Q: The target is bacterial ribosome-binding factor A: MATTRQRRVAELLKQEISQILQREVSDPRVGFATVTGVEVTSDLREARVFVSVLGDQQQAEQSLAALQRAAGYVRSLLGRRVDLRVTPTLTFALDRSLELGSRVVDLIEQLEEEEDVGSGTRPAPGAEEEA

The starting binder is a nanobody: EVQLVESGGGQVETGGSLRLSCQASGSTDNIRLMAWFRQRPGKEREFVATIQISNGYATYGSSVKGRFTISRDNAKSTVYLQMNSLKPEDTAVYYCYAQRGNKPSWGQGTQVTVSS

Predicted structure:
């Protein structure tokens, strides 16, 4: 489970990397990518950057390759924009959940589901019987 | 929030042309990408074309490349899809898509029907 610090750093990186990709990287293939999430290791030394890419599979693979070739450059810009002791190394990956998410979003719209009930039911065990 | 309104759909003969428009309204100044998707009868929604709003760079699905052209008019917050050499298999509901930051928005769709 990610710590509060990991989640806060991941959100900071998502915002900053998104801006860098939109404003500072000249390869047009990068412009079809959208940062959808970031995960960082517990020591904050490595970050996995998830992207979705508009286009067919070939476009997605070309965009991913361009992103990975630019990873060092993006990391250097990131280091100038964030106040971290160590700037994490970056690895880009396609966000496969967004491809499935188009189908899930359509289903959710029909069902109007809320996840508040089922997700909270790993009870802090029956031994804690106060409520 | 971004609202998208498509127009320009209709019926046309095989070999004909149509031009679709999608006008964005609301919080449009952060739109980075706009796109067209389509849903053919009995099929899932599929990618047609997309354009980067800042630089006009575009890419296309393989089934429409060479026949369709996406373009933009940033002053009107509008993108167009010029569809030439239309075929019966291009018959679909065409949806406009916009990416504002990480938030997608979809239009209601416009019907294109290509008769043989």
């Amino acid at each position: 489970m990610a710590t509060t610090r990991q989640r806060r750093v991941a959100e900071l990186l998502k915002q900053e990397i998104s801006q860098i990709l939109q404003r500072e990287v000249s390869d047009p293939r990068v412009g079809f990518a959208t940062v959808t999430g970031v995960e960082v290791t517990s020591d904050l030394r490595e970050a996995r950057v998830f992207v979705s890419v508009l286009g067919d599979q070939q476009q997605a693979e070309q965009s991913l390759a361009a992103l990975q070739r630019a990873a060092g450059y993006v990391r250097s810009l990131l280091g100038r924009r964030v106040d971290l002791r160590v700037t994490p190394t970056l690895t880009f990956a396609l966000d496969r959940s967004l491809e499935l998410g188009s189908r899930v979003v359509d289903l959710i719209e029909q069902l109007e589901e809320e996840e508040d009930v089922g997700s909270g039911t790993r009870p802090a065990p029956g031994a804690e019987e106060e409520a | 929030e971004v609202q998208l309104v498509e127009s320009g759909g209709g019926q046309v003969e095989t070999g004909g042309s149509l031009r679709l428009s999608c006008q964005a309204s609301g919080s449009t100044d952060n739109i980075r990408l706009m796109a067209w998707f389509r849903q053919r009868p009995g099929k899932e929604r599929e990618f047609v074309a997309t354009i980067q709003i800042s630089n006009g760079y575009a890419t296309y699905g393989s089934s429409v490349k060479g026949r369709f052209t996406i373009s933009r008019d940033n002053a009107k917050s509008t993108v167009y899809l010029q569809m030439n050499s239309l075929k019966p298999e291009d018959t679909a509901v065409y949806y406009c898509y916009a990416q504002r930051g990480n938030k997608p928005s979809w239009g209601q769709g416009t019907q294109v029907t290509v008769s043989s």

Where do they meet?

A: All structures and outcomes here are computed predictions, with no experiment to confirm them. Numbering is sequential along each chain, without an antibody scheme.

The site centres on the target's hydrophobic Phe32, in a helix, and Leu54, in a loop. Binder Leu33 and Thr50 touch both, while Phe37 and Tyr97 rest on Leu54. Binder Arg32 lies against target Gln22 and hydrogen-bonds to Thr34 and the backbone of Gly31 and Ala33. The binder's CDR2 reaches target Pro28 and Gln59.

Q: What do A58V in CDR2 and G101T in CDR3 do?

A: Predicted binding is essentially unchanged, so the starting design remains the parent. Binder Val58 only grazes target Phe32, as alanine does, and Thr101 loses glycine's faint contact with target Thr34. The pose shifts, bringing binder Phe47 against target Leu54. Both changed positions seem peripheral.

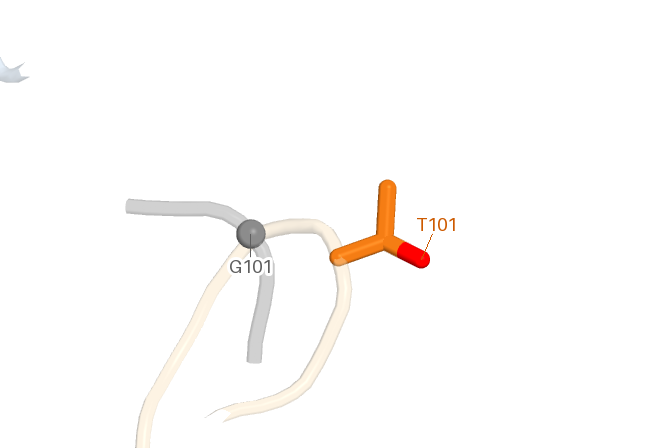
G101T is shown with no target residue near enough to draw; in close-ups, old side chains are gray, new ones orange and target residues blue. These views use one predicted model apiece and draw its polar contacts as dashes; some don't hold up in repeat predictions, and the text doesn't count them.

Q: What about R32N, Q52R and P104E, one in each CDR?

A: The modelled interaction gets much weaker, with no reliable pose. In the parent, Gln52 hydrogen-bonds to the backbone of target Pro28 and lies against Gly31 and Phe32, where arginine may be too long. Asparagine may be too short to keep binder Arg32's hydrogen bonds. Binder Pro104 has no lasting contact to lose, but the effects cannot be separated.

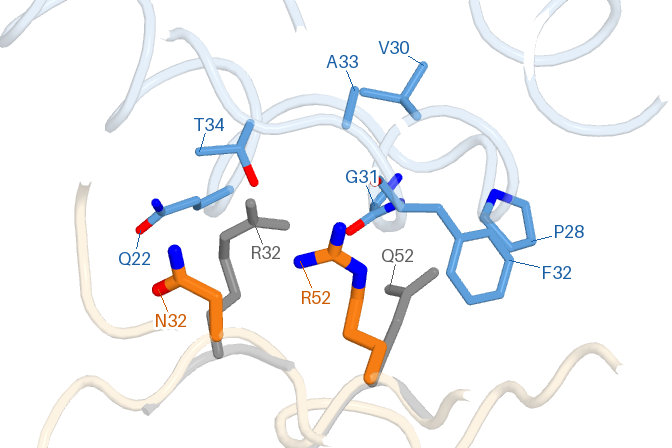
Q52R and R32N are laid onto the parent's pose, near target Gln22, Pro28, Phe32 and Thr34.

Q: And L33V in CDR1, with Q52I and N102Q?

A: Predicted binding is greatly reduced, and the binder's placement becomes uncertain. Valine shortens binder Leu33's reach toward target Phe32 and Leu54, and isoleucine cannot make Gln52's side-chain hydrogen bond. Either could matter more than replacing Asn102 in CDR3, which only brushes target Lys14, Thr34 and Val35.

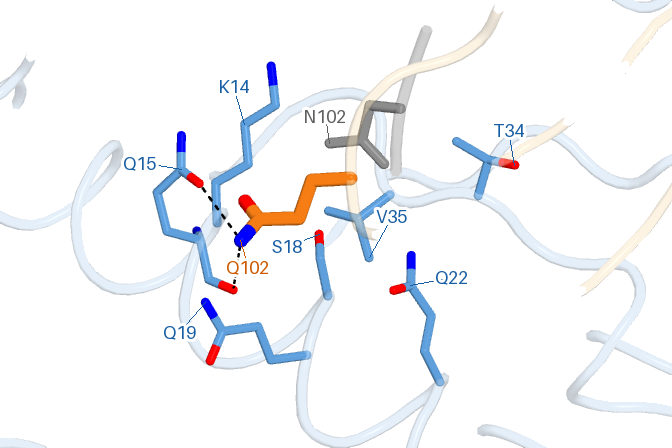
N102Q appears with target residues including Lys14, Ser18, Thr34 and Val35.

Q: How do T50R and Y57G, both in CDR2, fare?

A: They give a far weaker modelled interaction, without a dependable pose. The parent's small Thr50 sits against target Phe32 and Leu54, probably a poor place for a long, charged arginine. Glycine also removes the ring that binder Tyr57 rests on target Pro28.

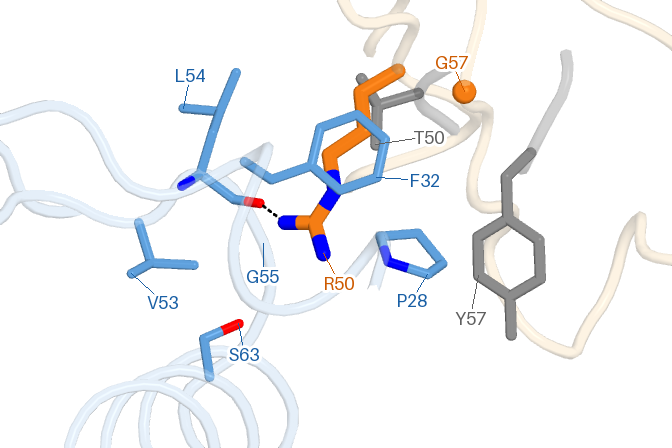
T50R and Y57G are shown with target Pro28, Phe32 and Leu54.

Q: What if A58V is paired with Y97I in CDR3?

A: Predicted binding is sharply reduced, and no trustworthy pose emerges. A58V is tolerated alongside G101T, so suspicion falls on Y97I. Isoleucine branches close to the backbone and may fit against target Leu54 less well than tyrosine.

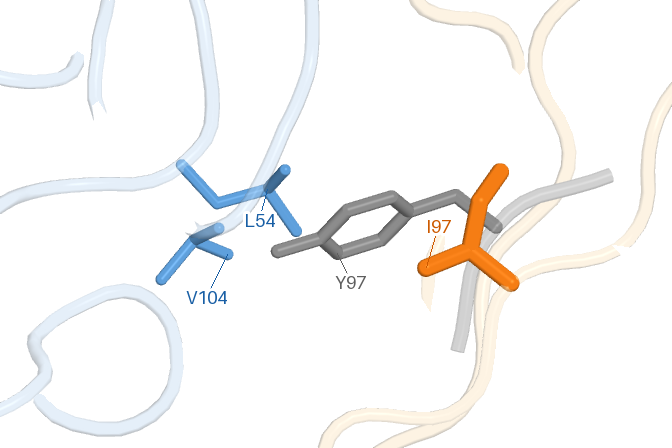
Y97I is drawn with target Leu54 and Val104.

Q: What happens with L33Q and Q52R?

A: The modelled interaction weakens greatly, leaving the pose unresolved. Glutamine puts a polar amide where binder Leu33 meets target Phe32 and Leu54, and arginine may disturb Gln52's fit beside target Pro28. Either change could be responsible.

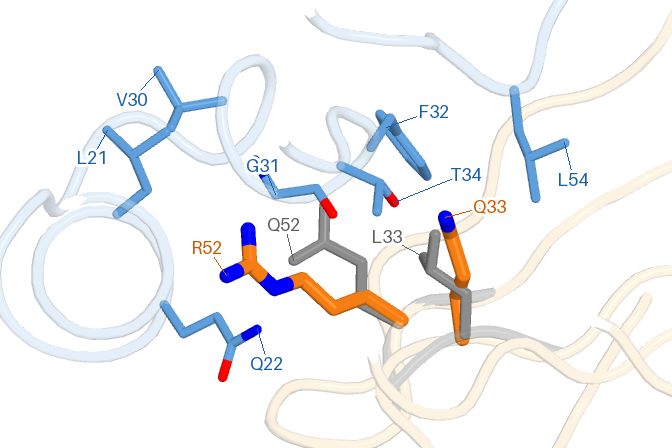
Q52R and L33Q are laid onto the parent's pose, near target Gly31, Phe32 and Leu54.

Q: And Y97F, Q99H and G101D, all in CDR3?

A: Predicted binding stays about level, and the parent is kept. In a shifted pose, binder Phe97 still rests on target Leu54, suggesting that tyrosine's hydroxyl is dispensable. His99 touches target Thr34 more lightly than glutamine does, and Asp101 makes no consistent contact.

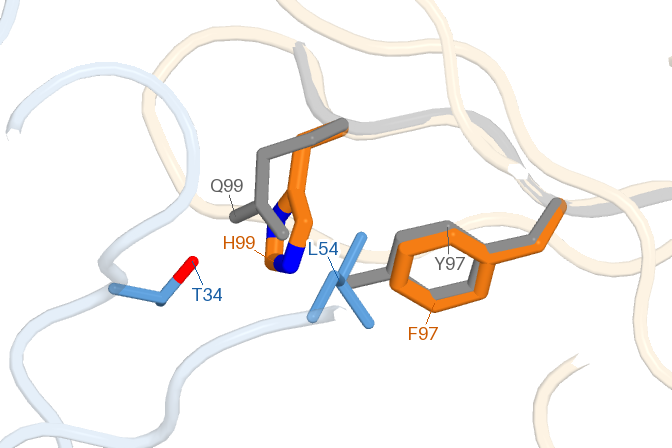
Y97F and Q99H appear with target Thr34 and Leu54, the parent laid onto the new pose.

Q: What comes of N55V and T59R in CDR2, with Y97M?

A: The modelled interaction gets much stronger, and this design becomes the parent. Binder Thr59 touches target Phe32 and Gln59 and hydrogen-bonds to the latter. Arg59 keeps that packing and hydrogen-bonds to target Ser63 and the backbone of Leu54 and Gln59. Its long stem and hydrogen-donating tip plausibly suit this polar rim, though no design isolates the change.

Binder position 55 has no stable contact before or after, and Met97 only skims target Leu54. As the pose shifts, binder Phe47 meets Leu54 and Leu33 leaves it. Binder Lys65 gains a salt bridge to target Asp56, and Asn102 a hydrogen bond to target Ser18.

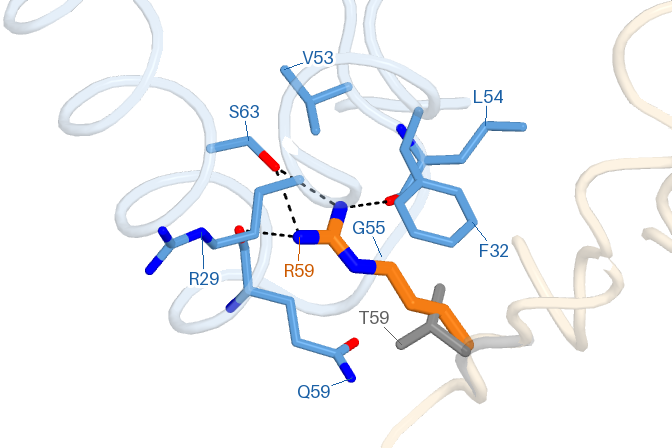
T59R appears with target Phe32, Leu54, Gln59 and Ser63, the earlier binder laid onto the new pose.

Q: What do Y57F and N102S do to that parent?

A: Predicted binding is improved, and both are carried forward into a new parent. Binder Phe57 keeps tyrosine's contact with target Pro28. Ser102 gives up asparagine's hydrogen bonds to target Ser18 and the Val35 backbone, and only brushes that area.

The pose moves again: binder Leu33 and Met97 settle against target Leu54, binder Tyr60 gains a backbone hydrogen bond with target Gln59, and the Lys65 salt bridge goes. Better hydrophobic packing may outweigh the lost polar contacts.

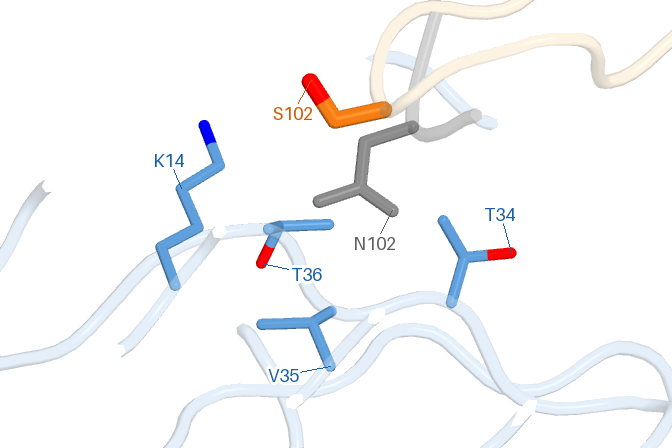
N102S appears with target Lys14, Thr34, Val35 and Thr36, the earlier binder laid onto the new pose.

Q: How about F57W and R59I?

A: This pair makes the modelled interaction much weaker. In a shifted pose, binder Trp57 still meets target Pro28 and Ile59 still meets target Phe32, but arginine's hydrogen bonds are gone. Their loss is the likelier cause, although tryptophan's bulk could contribute.

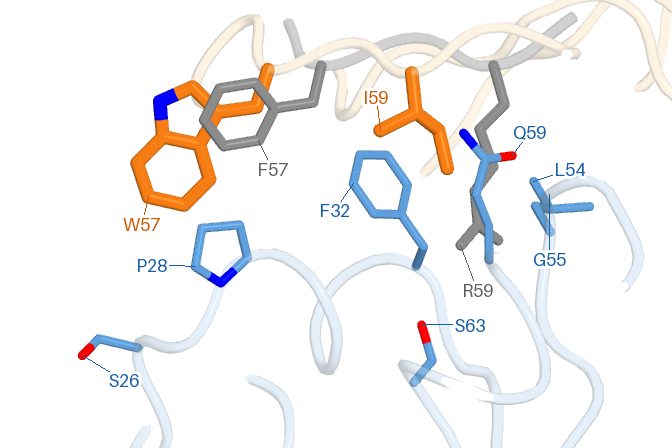
R59I and F57W are shown with target Pro28, Phe32, Gln59 and Ser63.

Q: And Q52F with M97W?

A: Predicted binding falls steeply, with no convincing placement. Phenylalanine cannot supply binder Gln52's hydrogen bond to the target Pro28 backbone, and tryptophan may crowd the spot where Met97 meets target Leu54.

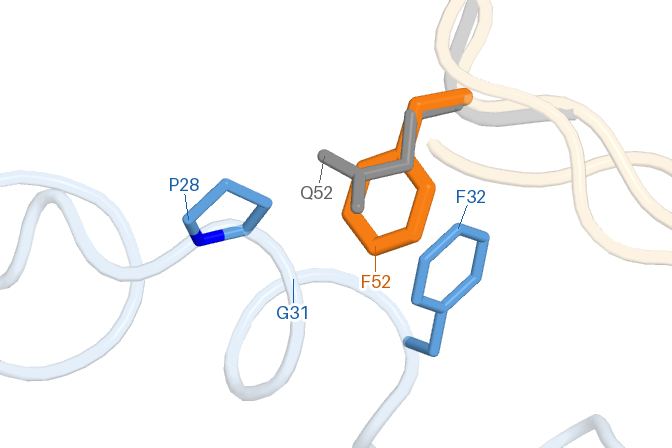
Q52F is laid onto the parent's pose beside target Pro28, Gly31 and Phe32.

Q: What about A35I in CDR1, with F57L?

A: The modelled interaction is far weaker. Binder Ile35 presses on target Leu54, which alanine hardly reaches, and Leu57 contacts target Phe32 instead of Pro28. The shifted pose restores the Lys65 salt bridge, but binder Leu33 and Phe37 lose Leu54, and Tyr60 loses its hydrogen bond. The new contacts appear to displace more useful ones.

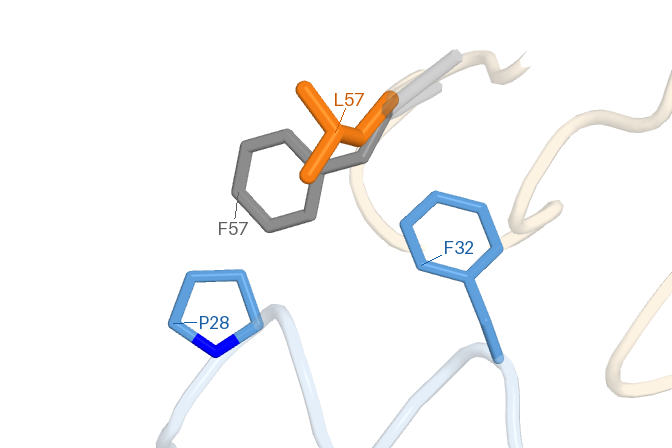
F57L is drawn with target Pro28 and Phe32.

Q: What follows from R32P, T50K and F57L?

A: Predicted binding is heavily reduced, and the pose is uncertain. Proline cannot reproduce binder Arg32's hydrogen bonds, lysine brings charge toward target Phe32 and Leu54, and leucine removes the ring facing target Pro28. Any of these might contribute.

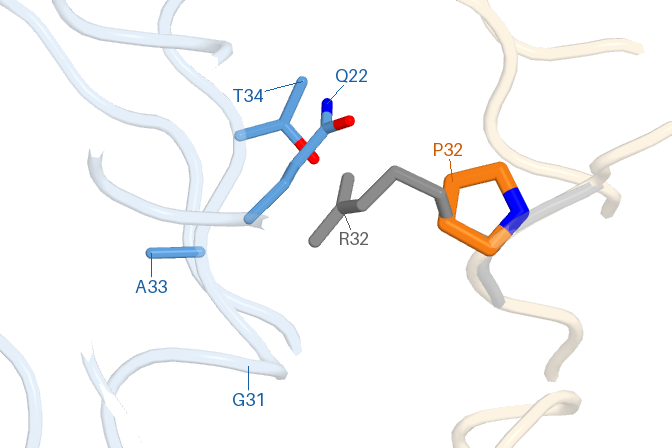
R32P is laid onto the parent's pose beside target Gln22, Gly31, Ala33 and Thr34.

Q: And R32Q, L33G and F57G?

A: Together they leave the modelled interaction much weaker. Binder Gln32 still hydrogen-bonds to target Thr34 but lacks arginine's backbone bonds and Gln22 contact. Gly33 makes no lasting contact, and Gly57 merely grazes target Phe32. The pose shifts, taking binder Phe37 and Phe47 off target Leu54 and breaking Gln52's bond to target Pro28. Trimming these side chains seems to loosen their neighbours too.

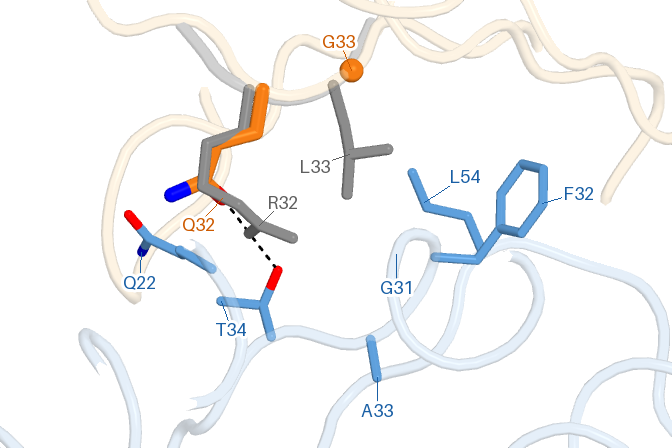
R32Q and L33G are shown with target Gln22, Phe32, Thr34 and Leu54.

Q: How does a design with L33A, R59K and S102N do?

A: Its predicted binding is greatly reduced, with no reliable pose. Alanine offers less surface to target Phe32 and Leu54. Lysine keeps binder Arg59's charge but lacks its broad hydrogen-bonding tip. Asn102 occurs in earlier parents, so it is a less likely cause.

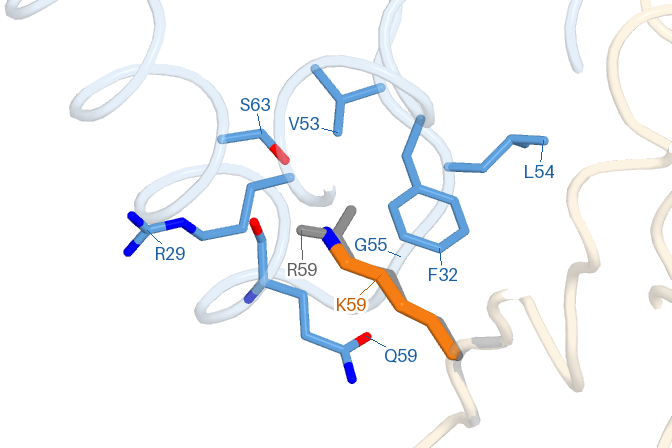
R59K is laid onto the parent's pose near target Phe32, Leu54, Gln59 and Ser63.

Q: What about R32Q, Q52T and S102W?

A: The modelled interaction gets far weaker, and the binder cannot be placed with confidence. The shorter Gln32 and Thr52 may fail to reach the target backbone, while tryptophan adds bulk where serine lightly touches target Lys14 and the Thr34 strand.

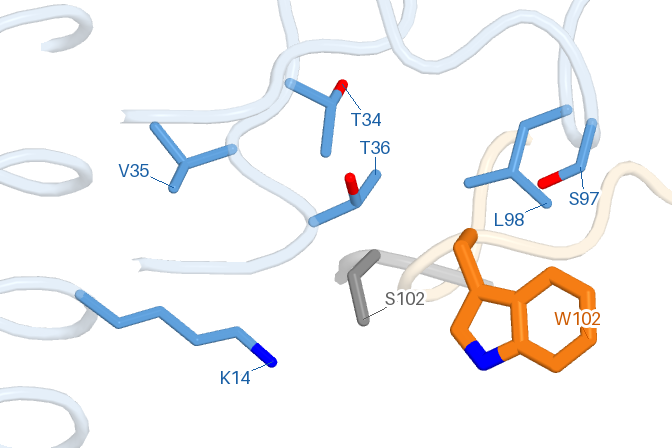
S102W is drawn with target residues including Lys14, Thr34, Val35 and Thr36.

Q: Which design is best overall?

A: The one carrying N55V, Y57F, T59R, Y97M and N102S: EVQLVESGGGQVETGGSLRLSCQASGSTDNIRLMAWFRQRPGKEREFVATIQISVGFARYGSSVKGRFTISRDNAKSTVYLQMNSLKPEDTAVYYCMAQRGSKPSWGQGTQVTVSS

Its predicted binding is much improved over the start, and its interface is confidently modelled. Framework residues Arg45 and Trp106 also touch target Pro125 and Glu130, respectively.

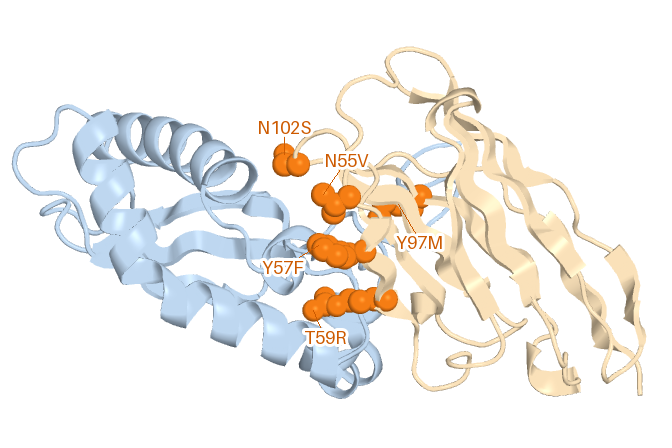
The whole complex shows the target in pale blue and the binder in pale orange, with side chains that differ from the start as orange spheres.

Q: So what does this target want from a binder?

A: The predictions favor a fitted hydrophobic cover over target Phe32 and Leu54, supplied by binder Leu33, Phe37, Phe47, a small Thr50 and Met97, with tyrosine or phenylalanine also tolerated at 97 in earlier designs. Around it, they favor side chains that hydrogen-bond to the target backbone, namely binder Arg32, Gln52 and Arg59, plus a phenyl ring at 57 against target Pro28. Binder positions 55, 58 and 101 seem more forgiving.

Because the changes come in groups, each preference is an inference. The predictions argue against replacing the binder's backbone-bonding residues, shrinking Leu33 or making it polar, putting a long charged residue at 50, adding bulk at 35, removing the ring at 57, or using isoleucine or tryptophan at 97.